Biochemist: Our target is a response regulator receiver protein from Betaproteobacteria, and the binder is a 64-residue helical minibinder.

The target sequence: MQIGVDAQRAVENRRVFVIDESEIDRAALQFMLADENETHEFASVQAALEKGEAWPPDLALIGTSVTGKGGAALLHRLRATWPGIKILVVSETADIAGIAAAKAAGADDALARPFKLETVRRKVDRLLGRPVELRISVVER

The starting binder: SELERLQLEDIEMALFVARKAIERAEATGNTKKYGRLLRNTIARLRGVSPLGQRRADQFLAANN

Computed backbone of the complex, before any changes:
Amino acid sequence: MQIGVDAQRAVENRRVFVIDESEIDRAALQFMLADENETHEFASVQAALEKGEAWPPDLALIGTSVTGKGGAALLHRLRATWPGIKILVVSETADIAGIAAAKAAGADDALARPFKLETVRRKVDRLLGRPVELRISVVER
Amino acid sequence: SELERLQLEDIEMALFVARKAIERAEATGNTKKYGRLLRNTIARLRGVSPLGQRRADQFLAANN
């Protein structure tokens, strides 16, 4: 019997694409996510589409200028290209109204600059269906 | 104030990127890529405010 080691190592490691024209913002997001995800960064949608042909992402995190250029049509294209992908956009605000606007445009959630490590990781983990770690009670689960 | 809070958070994000750039340069040996990132990040930090300029100077002094 061949041990299904390769199939059992079919990993829950999730692929995250960061698509942002800003070198510094792109780097910040990659640094915040790389320890817990297979994270790839791209300065353009075209580069992301080329990589994702063979290595489709589970989540795309998309910078403000990229979404500004592509709008809702871009988000629909990403979902058509990669069914099931989660889309997290960088927006001017990430309050209730800003998140609602991002969702109306086709995103699953939004971030605002400047990025905070814990917020970025929490939103990505939530969209990927990971348990969000909570240390509020030890009584039971 | 809200503007003051956002400036402080932008400074903290930039300092985080600067620290990670040094770590990645050391870990990977890619000093060209991460040196450029560090330089650009410091320039952005210095442009945020007089506080950002002071924090950039302190960061550079502490990291030689």

What does the site look like?

Structural biologist: All the structures and binding effects here come from computation, not experiment. The target offers a hydrophobic patch of I24, A27, A28, F31 and M32, beside loop residues P114 and F115, with a polar rim. Binder helices 1 and 2 lie across it. Each mutant is compared with the reference, the best design so far.

Biochemist: Which binds more strongly, the start or the mutant with D10S, M13E and L37Y?

Structural biologist: The start, by a large predicted margin. Binder D10 pairs with target R113, while binder M13 and L37 cover hydrophobic surface. The mutant cannot be placed reliably, so I can only infer that a charge at 13 suits that surface poorly.

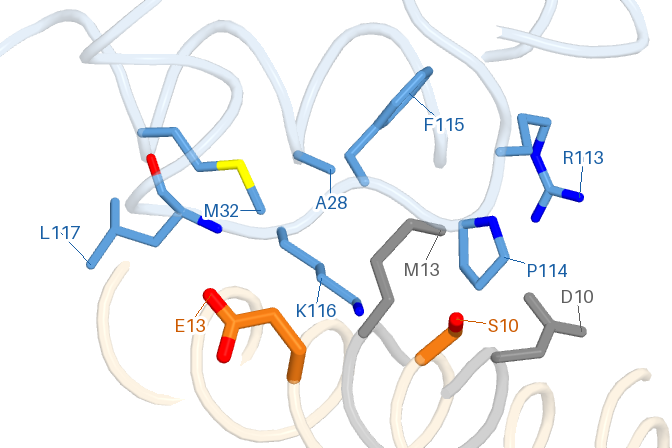
M13E and D10S overlaid on the reference pose near target A28, R113, P114 and F115, with old side chains gray, new ones orange and target residues blue. These views use one predicted model apiece and draw its polar contacts as dashes; the text goes by what most predictions agree on, which may be fewer bonds.

Biochemist: Is A21F with R24N bad news for binding?

Structural biologist: Yes, very bad in the prediction. F21 gains contact with target A27 and F31, but N24 loses the hydrogen bond to target Q30. Binder Y34 also leaves F31, and binder K33 loses its salt bridge to target E41. The added ring may crowd helix 2.

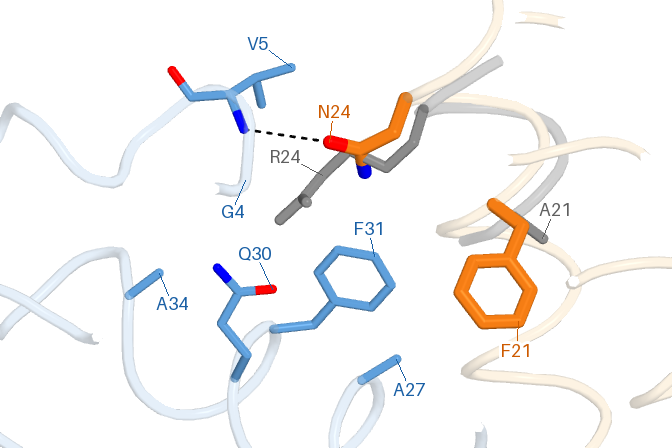
A21F and R24N beside target A27, Q30 and F31.

Biochemist: What outcome is expected for V17L with R44K?

Structural biologist: Binding is likely much impaired. In the reference, V17 rests against target I24 and A28, and R44 touches I24 while pairing with target D25. The mutant has no dependable pose. Both edits are conservative, which suggests that exact shape matters at one position or both.

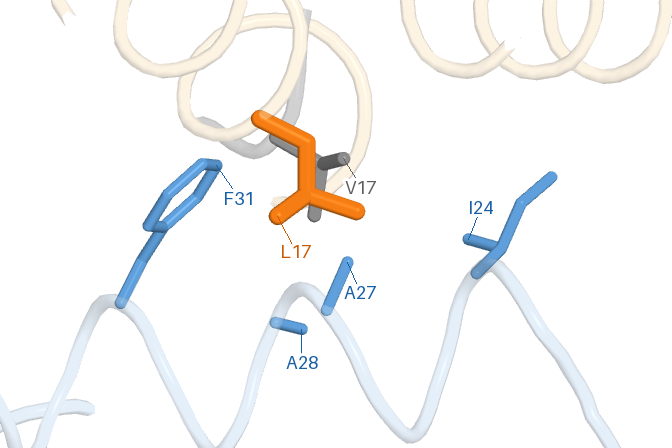
V17L among target I24, A27, A28 and F31.

Biochemist: Is the mutant with K20M and N40H worth pursuing?

Structural biologist: No, it is predicted to bind far worse. M20 still lies against target F31, but H40 merely touches target E23, where asparagine makes a hydrogen bond. Binder R24 and R44 also lose their links to target Q30 and D25, so a weakened polar rim may be responsible.

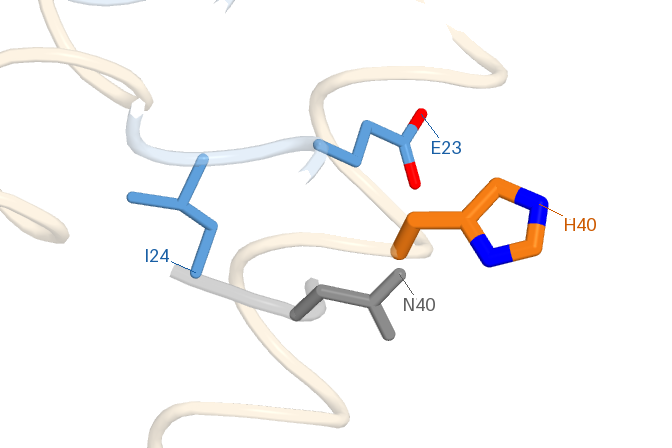
N40H beside target E23 and I24.

Biochemist: Rank R24K with R44G against the reference.

Structural biologist: The reference is predicted to bind more strongly. K24 keeps contact with target F31 but loses the bond to Q30, so positive charge alone seems insufficient there. Glycine, lacking a side chain, gives up target I24 and D25.

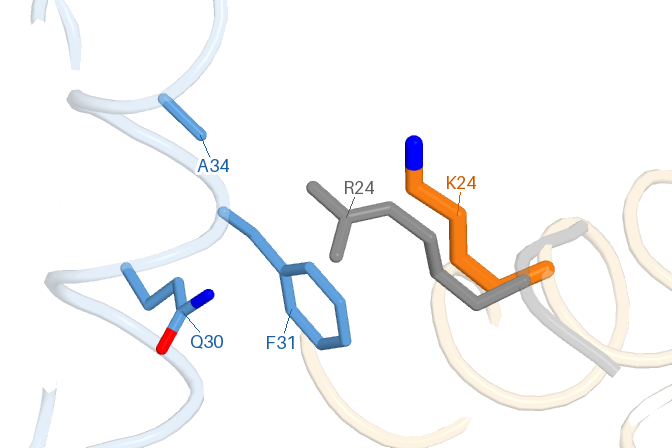
R24K near target Q30, F31 and A34.

Biochemist: Are L3R, A43K and Q58E together bad news?

Structural biologist: No, good news: predicted binding improves, and this mutant becomes the reference. None of these positions touches the target consistently, before or after, so the contacts don't explain the gain. Charged side chains may simply suit the binder's surface away from the interface.

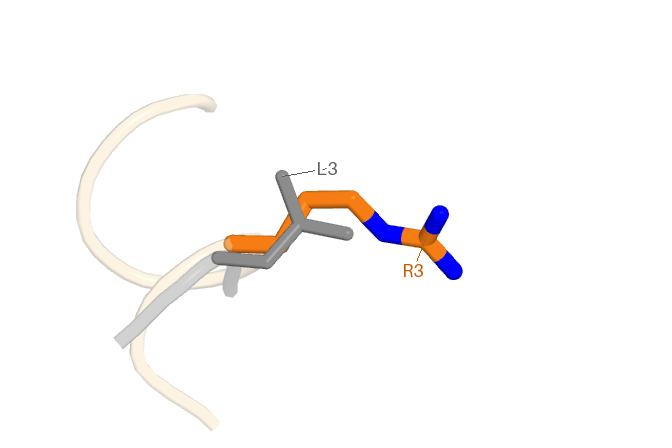
L3R, with no target residue close enough to be drawn.

Biochemist: What should we expect from adding E9M, F16S and R36N?

Structural biologist: Likely much weaker binding than the new reference. E9 and R36 form salt bridges with target K116 and E23, and F16 covers target F31 and M32. The mutant's placement is uncertain, but neutral residues cannot form those bridges, and serine offers little to replace a ring.

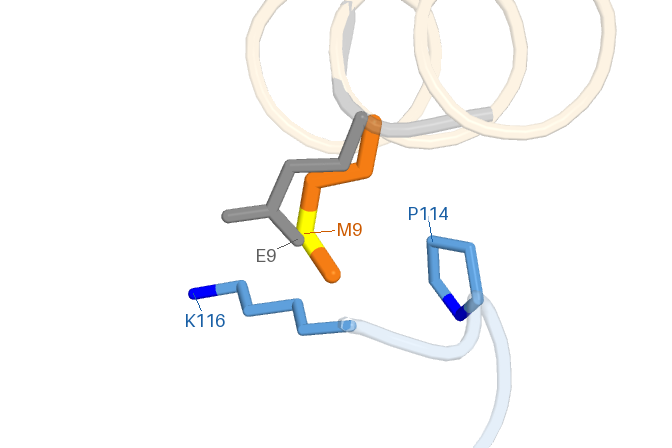
E9M overlaid on the reference pose near target P114 and K116.

Biochemist: Is L6F with D10L worth pursuing?

Structural biologist: No, its computed binding is far worse. L6 only grazes target P114, while D10 contacts that proline and pairs with target R113. No reliable complex emerges for the mutant; perhaps this loop edge has little use for more hydrophobic bulk.

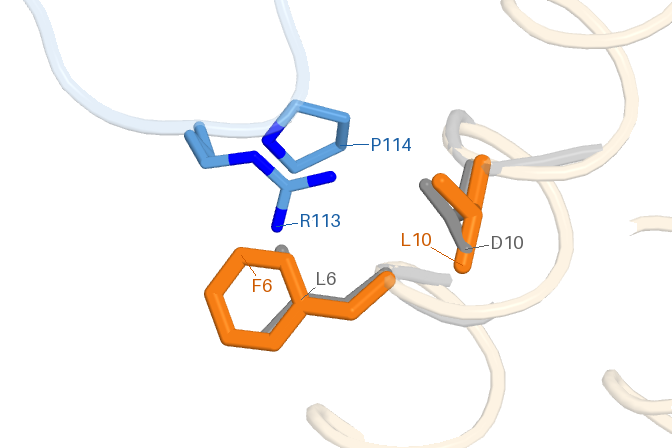
L6F and D10L overlaid on the reference pose beside target R113 and P114.

Biochemist: Which is stronger, the reference or L6D with R24E?

Structural biologist: The reference is predicted to be far stronger. D6 loses the light touch on target P114, and E24 stays against target F31 without bonding to Q30. Elsewhere, binder M13 leaves P114 and binder R36 loses its bridge to target E23. Extra negative charge may be unwelcome at a partly acidic site.

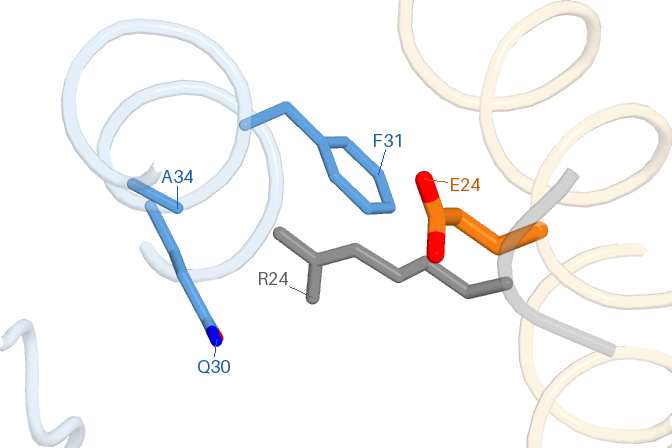
R24E near target Q30, F31 and A34.

Biochemist: Is the combination of A21S, R24Y and Y34K bad news?

Structural biologist: Yes, modelled binding falls sharply. All three original residues touch target F31, A21 only faintly. Afterwards S21 brushes target A27, and Y24 and K34 make no lasting contact. Binder V17 gains some packing, but binder F16 loses target F31 and M32, suggesting that the cluster around F31 comes apart.

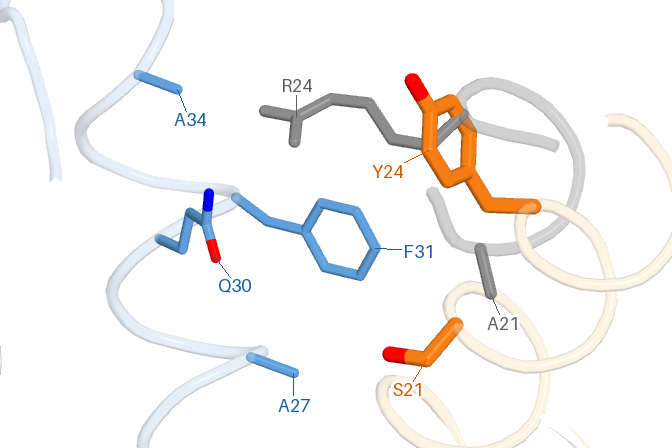
A21S and R24Y near target A27, Q30 and F31.

Biochemist: Give the expected outcome of M13V, R24L and R44Q.

Structural biologist: Likely a large loss of binding. M13 nestles against target A28, P114 and F115, whereas the shorter valine scarcely reaches A28 and F115. L24 and Q44 keep their packing but lose the polar links to target Q30 and D25. Any of these losses could contribute.

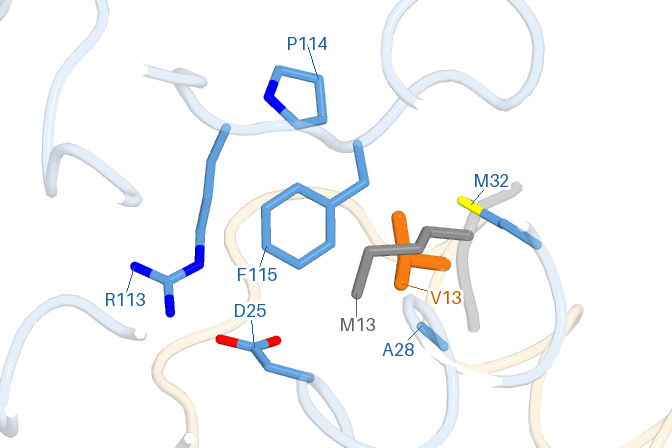
M13V beside target A28, P114 and F115.

Biochemist: Is the mutant with M13Y, A21V and R24F worth pursuing?

Structural biologist: No, it is predicted to bind worse. Y13 trades target P114 for M32 and a hydrogen bond to D25, while V21 and F24 both contact target F31. However, the bond to target Q30 disappears and binder L37 leaves F31. The new contacts apparently don't compensate.

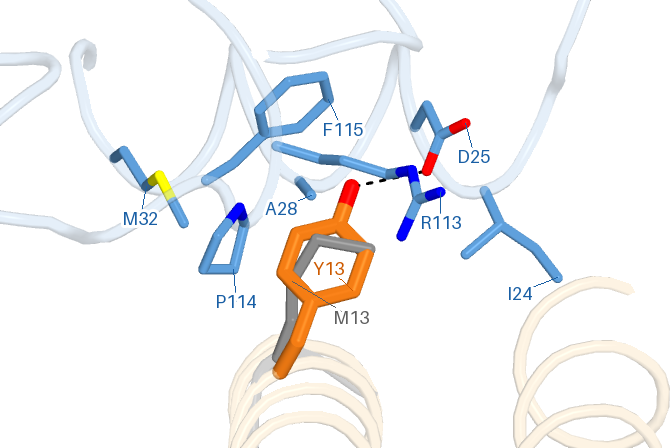
M13Y among target D25, A28, M32 and F115.

Biochemist: How do K20R, R24I and L37V rank against the reference?

Structural biologist: Far below it in predicted binding. R20 and I24 of the binder still meet target F31, but the Q30 bond is gone. L37 spans target E23, I24, A27 and F31, whereas valine retains only E23, probably because it is too short to cover the patch.

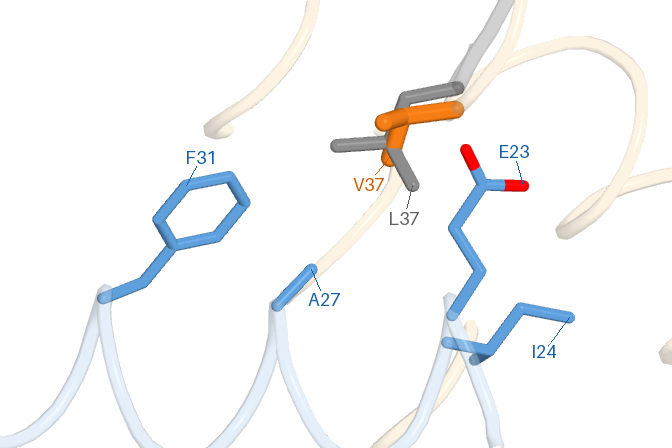
L37V near target E23, I24, A27 and F31.

Biochemist: Is F16L with L37M bad news?

Structural biologist: Yes, binding is expected to drop steeply. F16 and L37 contact target F31 from different helices. With no trustworthy pose I can't describe the new contacts, but both replacements are hydrophobic, so that property alone seems insufficient for this pair.

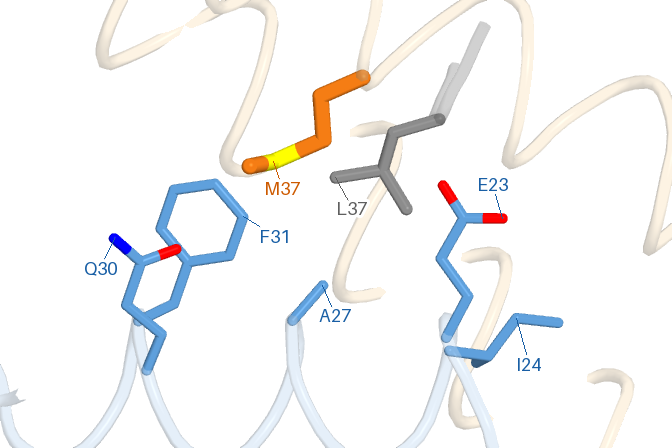
L37M beside target E23, I24, A27 and F31.

Biochemist: What is the forecast for K20L, R24Q and N40H?

Structural biologist: Likely severely impaired binding. K20 and R24 lean on target F31, and R24 and N40 hydrogen-bond to target Q30 and E23. This complex is unresolved, though both bonds vanish in the earlier mutant containing N40H, and something similar may happen here.

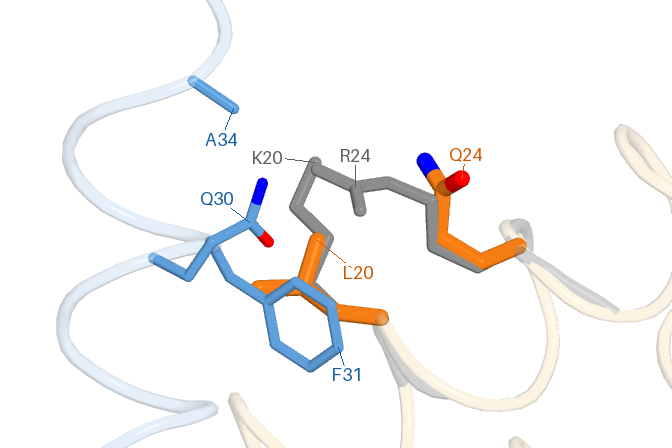
K20L and R24Q overlaid on the reference pose near target Q30, F31 and A34.

Biochemist: Are D10P, F16L and N40Q worth taking further?

Structural biologist: No, predicted binding is far worse. The original residues engage target R113, F31 and E23 respectively, and the mutant has no clear docking position. Proline may disturb helix 1, leucine removes an aromatic face, and glutamine's extra carbon could misplace its amide.

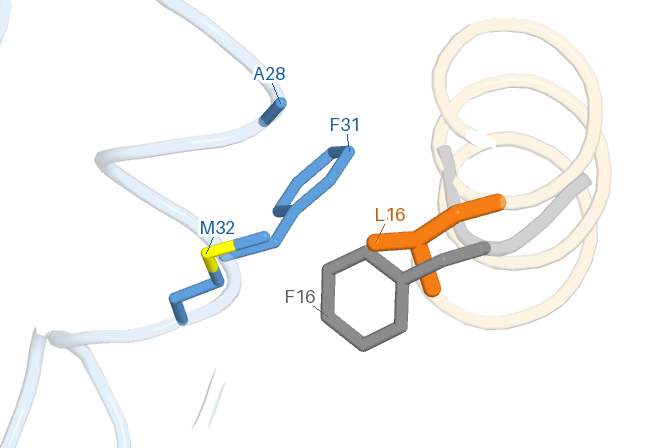
F16L beside target A28, F31 and M32.

Biochemist: Rank A21L with R44N against the reference.

Structural biologist: The reference is computed to bind much more strongly. A21 just brushes target F31, and R44 reaches target I24 and D25. The mutant's pose is too uncertain to read, but leucine may crowd the residues around F31, and asparagine cannot form the salt bridge.

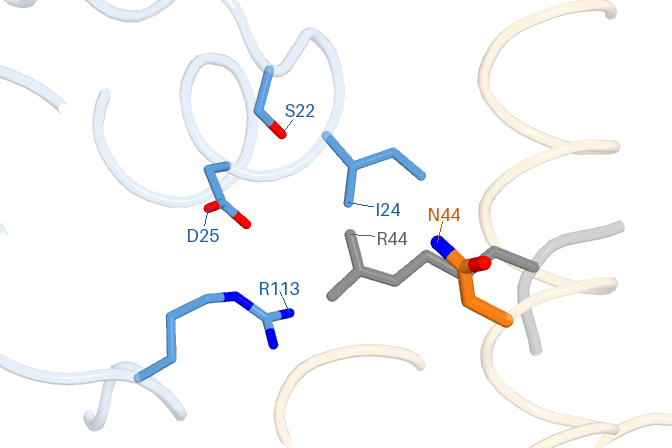
R44N near target S22, I24, D25 and R113.

Biochemist: Is A14L with E26K bad news?

Structural biologist: No, good news: it is predicted to bind better and becomes the reference. A14 has no regular contact, whereas L14 lightly touches target I24, perhaps extending the hydrophobic face. Position 26 stays off the interface, and binder D10 loses its bridge to target R113, so the contacts explain little of the gain.

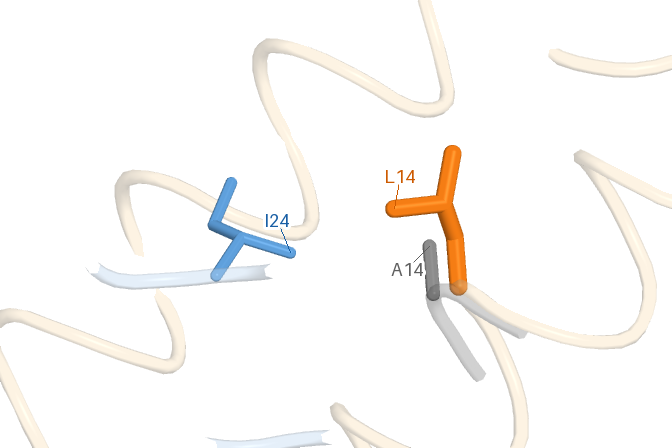
A14L beside target I24.

Biochemist: Which design comes out best overall?

Structural biologist: The one carrying L3R, A14L, E26K, A43K and Q58E. It is predicted to bind far better than the start, with a confidently modelled interface.

Its sequence: SERERLQLEDIEMLLFVARKAIERAKATGNTKKYGRLLRNTIKRLRGVSPLGQRRADEFLAANN

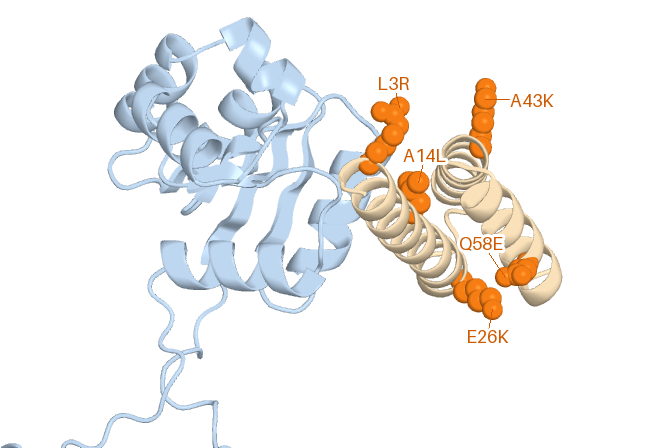
The final complex, with the target pale blue, the binder pale orange and side chains that differ from the start as orange spheres.

Biochemist: So what does this target want from a binder?

Structural biologist: The predictions favor a closely fitted hydrophobic center: a long, flexible M13 against target A28, P114 and F115, an aromatic F16 on target F31 and M32, a compact V17, and L37 spanning the target helix. Binder K20, R24 and Y34 complete the enclosure of F31, with a small alanine at 21.

Around that, they favor matched polar partners, each given binder first: E9 with K116, R24 with Q30, K33 with E41, R36 and N40 with E23, and R44 with D25. The bridge from D10 to target R113 appears dispensable.

They disfavor shortening or charging the central hydrophobic residues, crowding target F31, and replacing those polar partners, even conservatively. Every mutant combines edits, so each position's role remains an inference. Both predicted gains leave the main contact residues in place and alter positions at the edge of the interface or beyond it.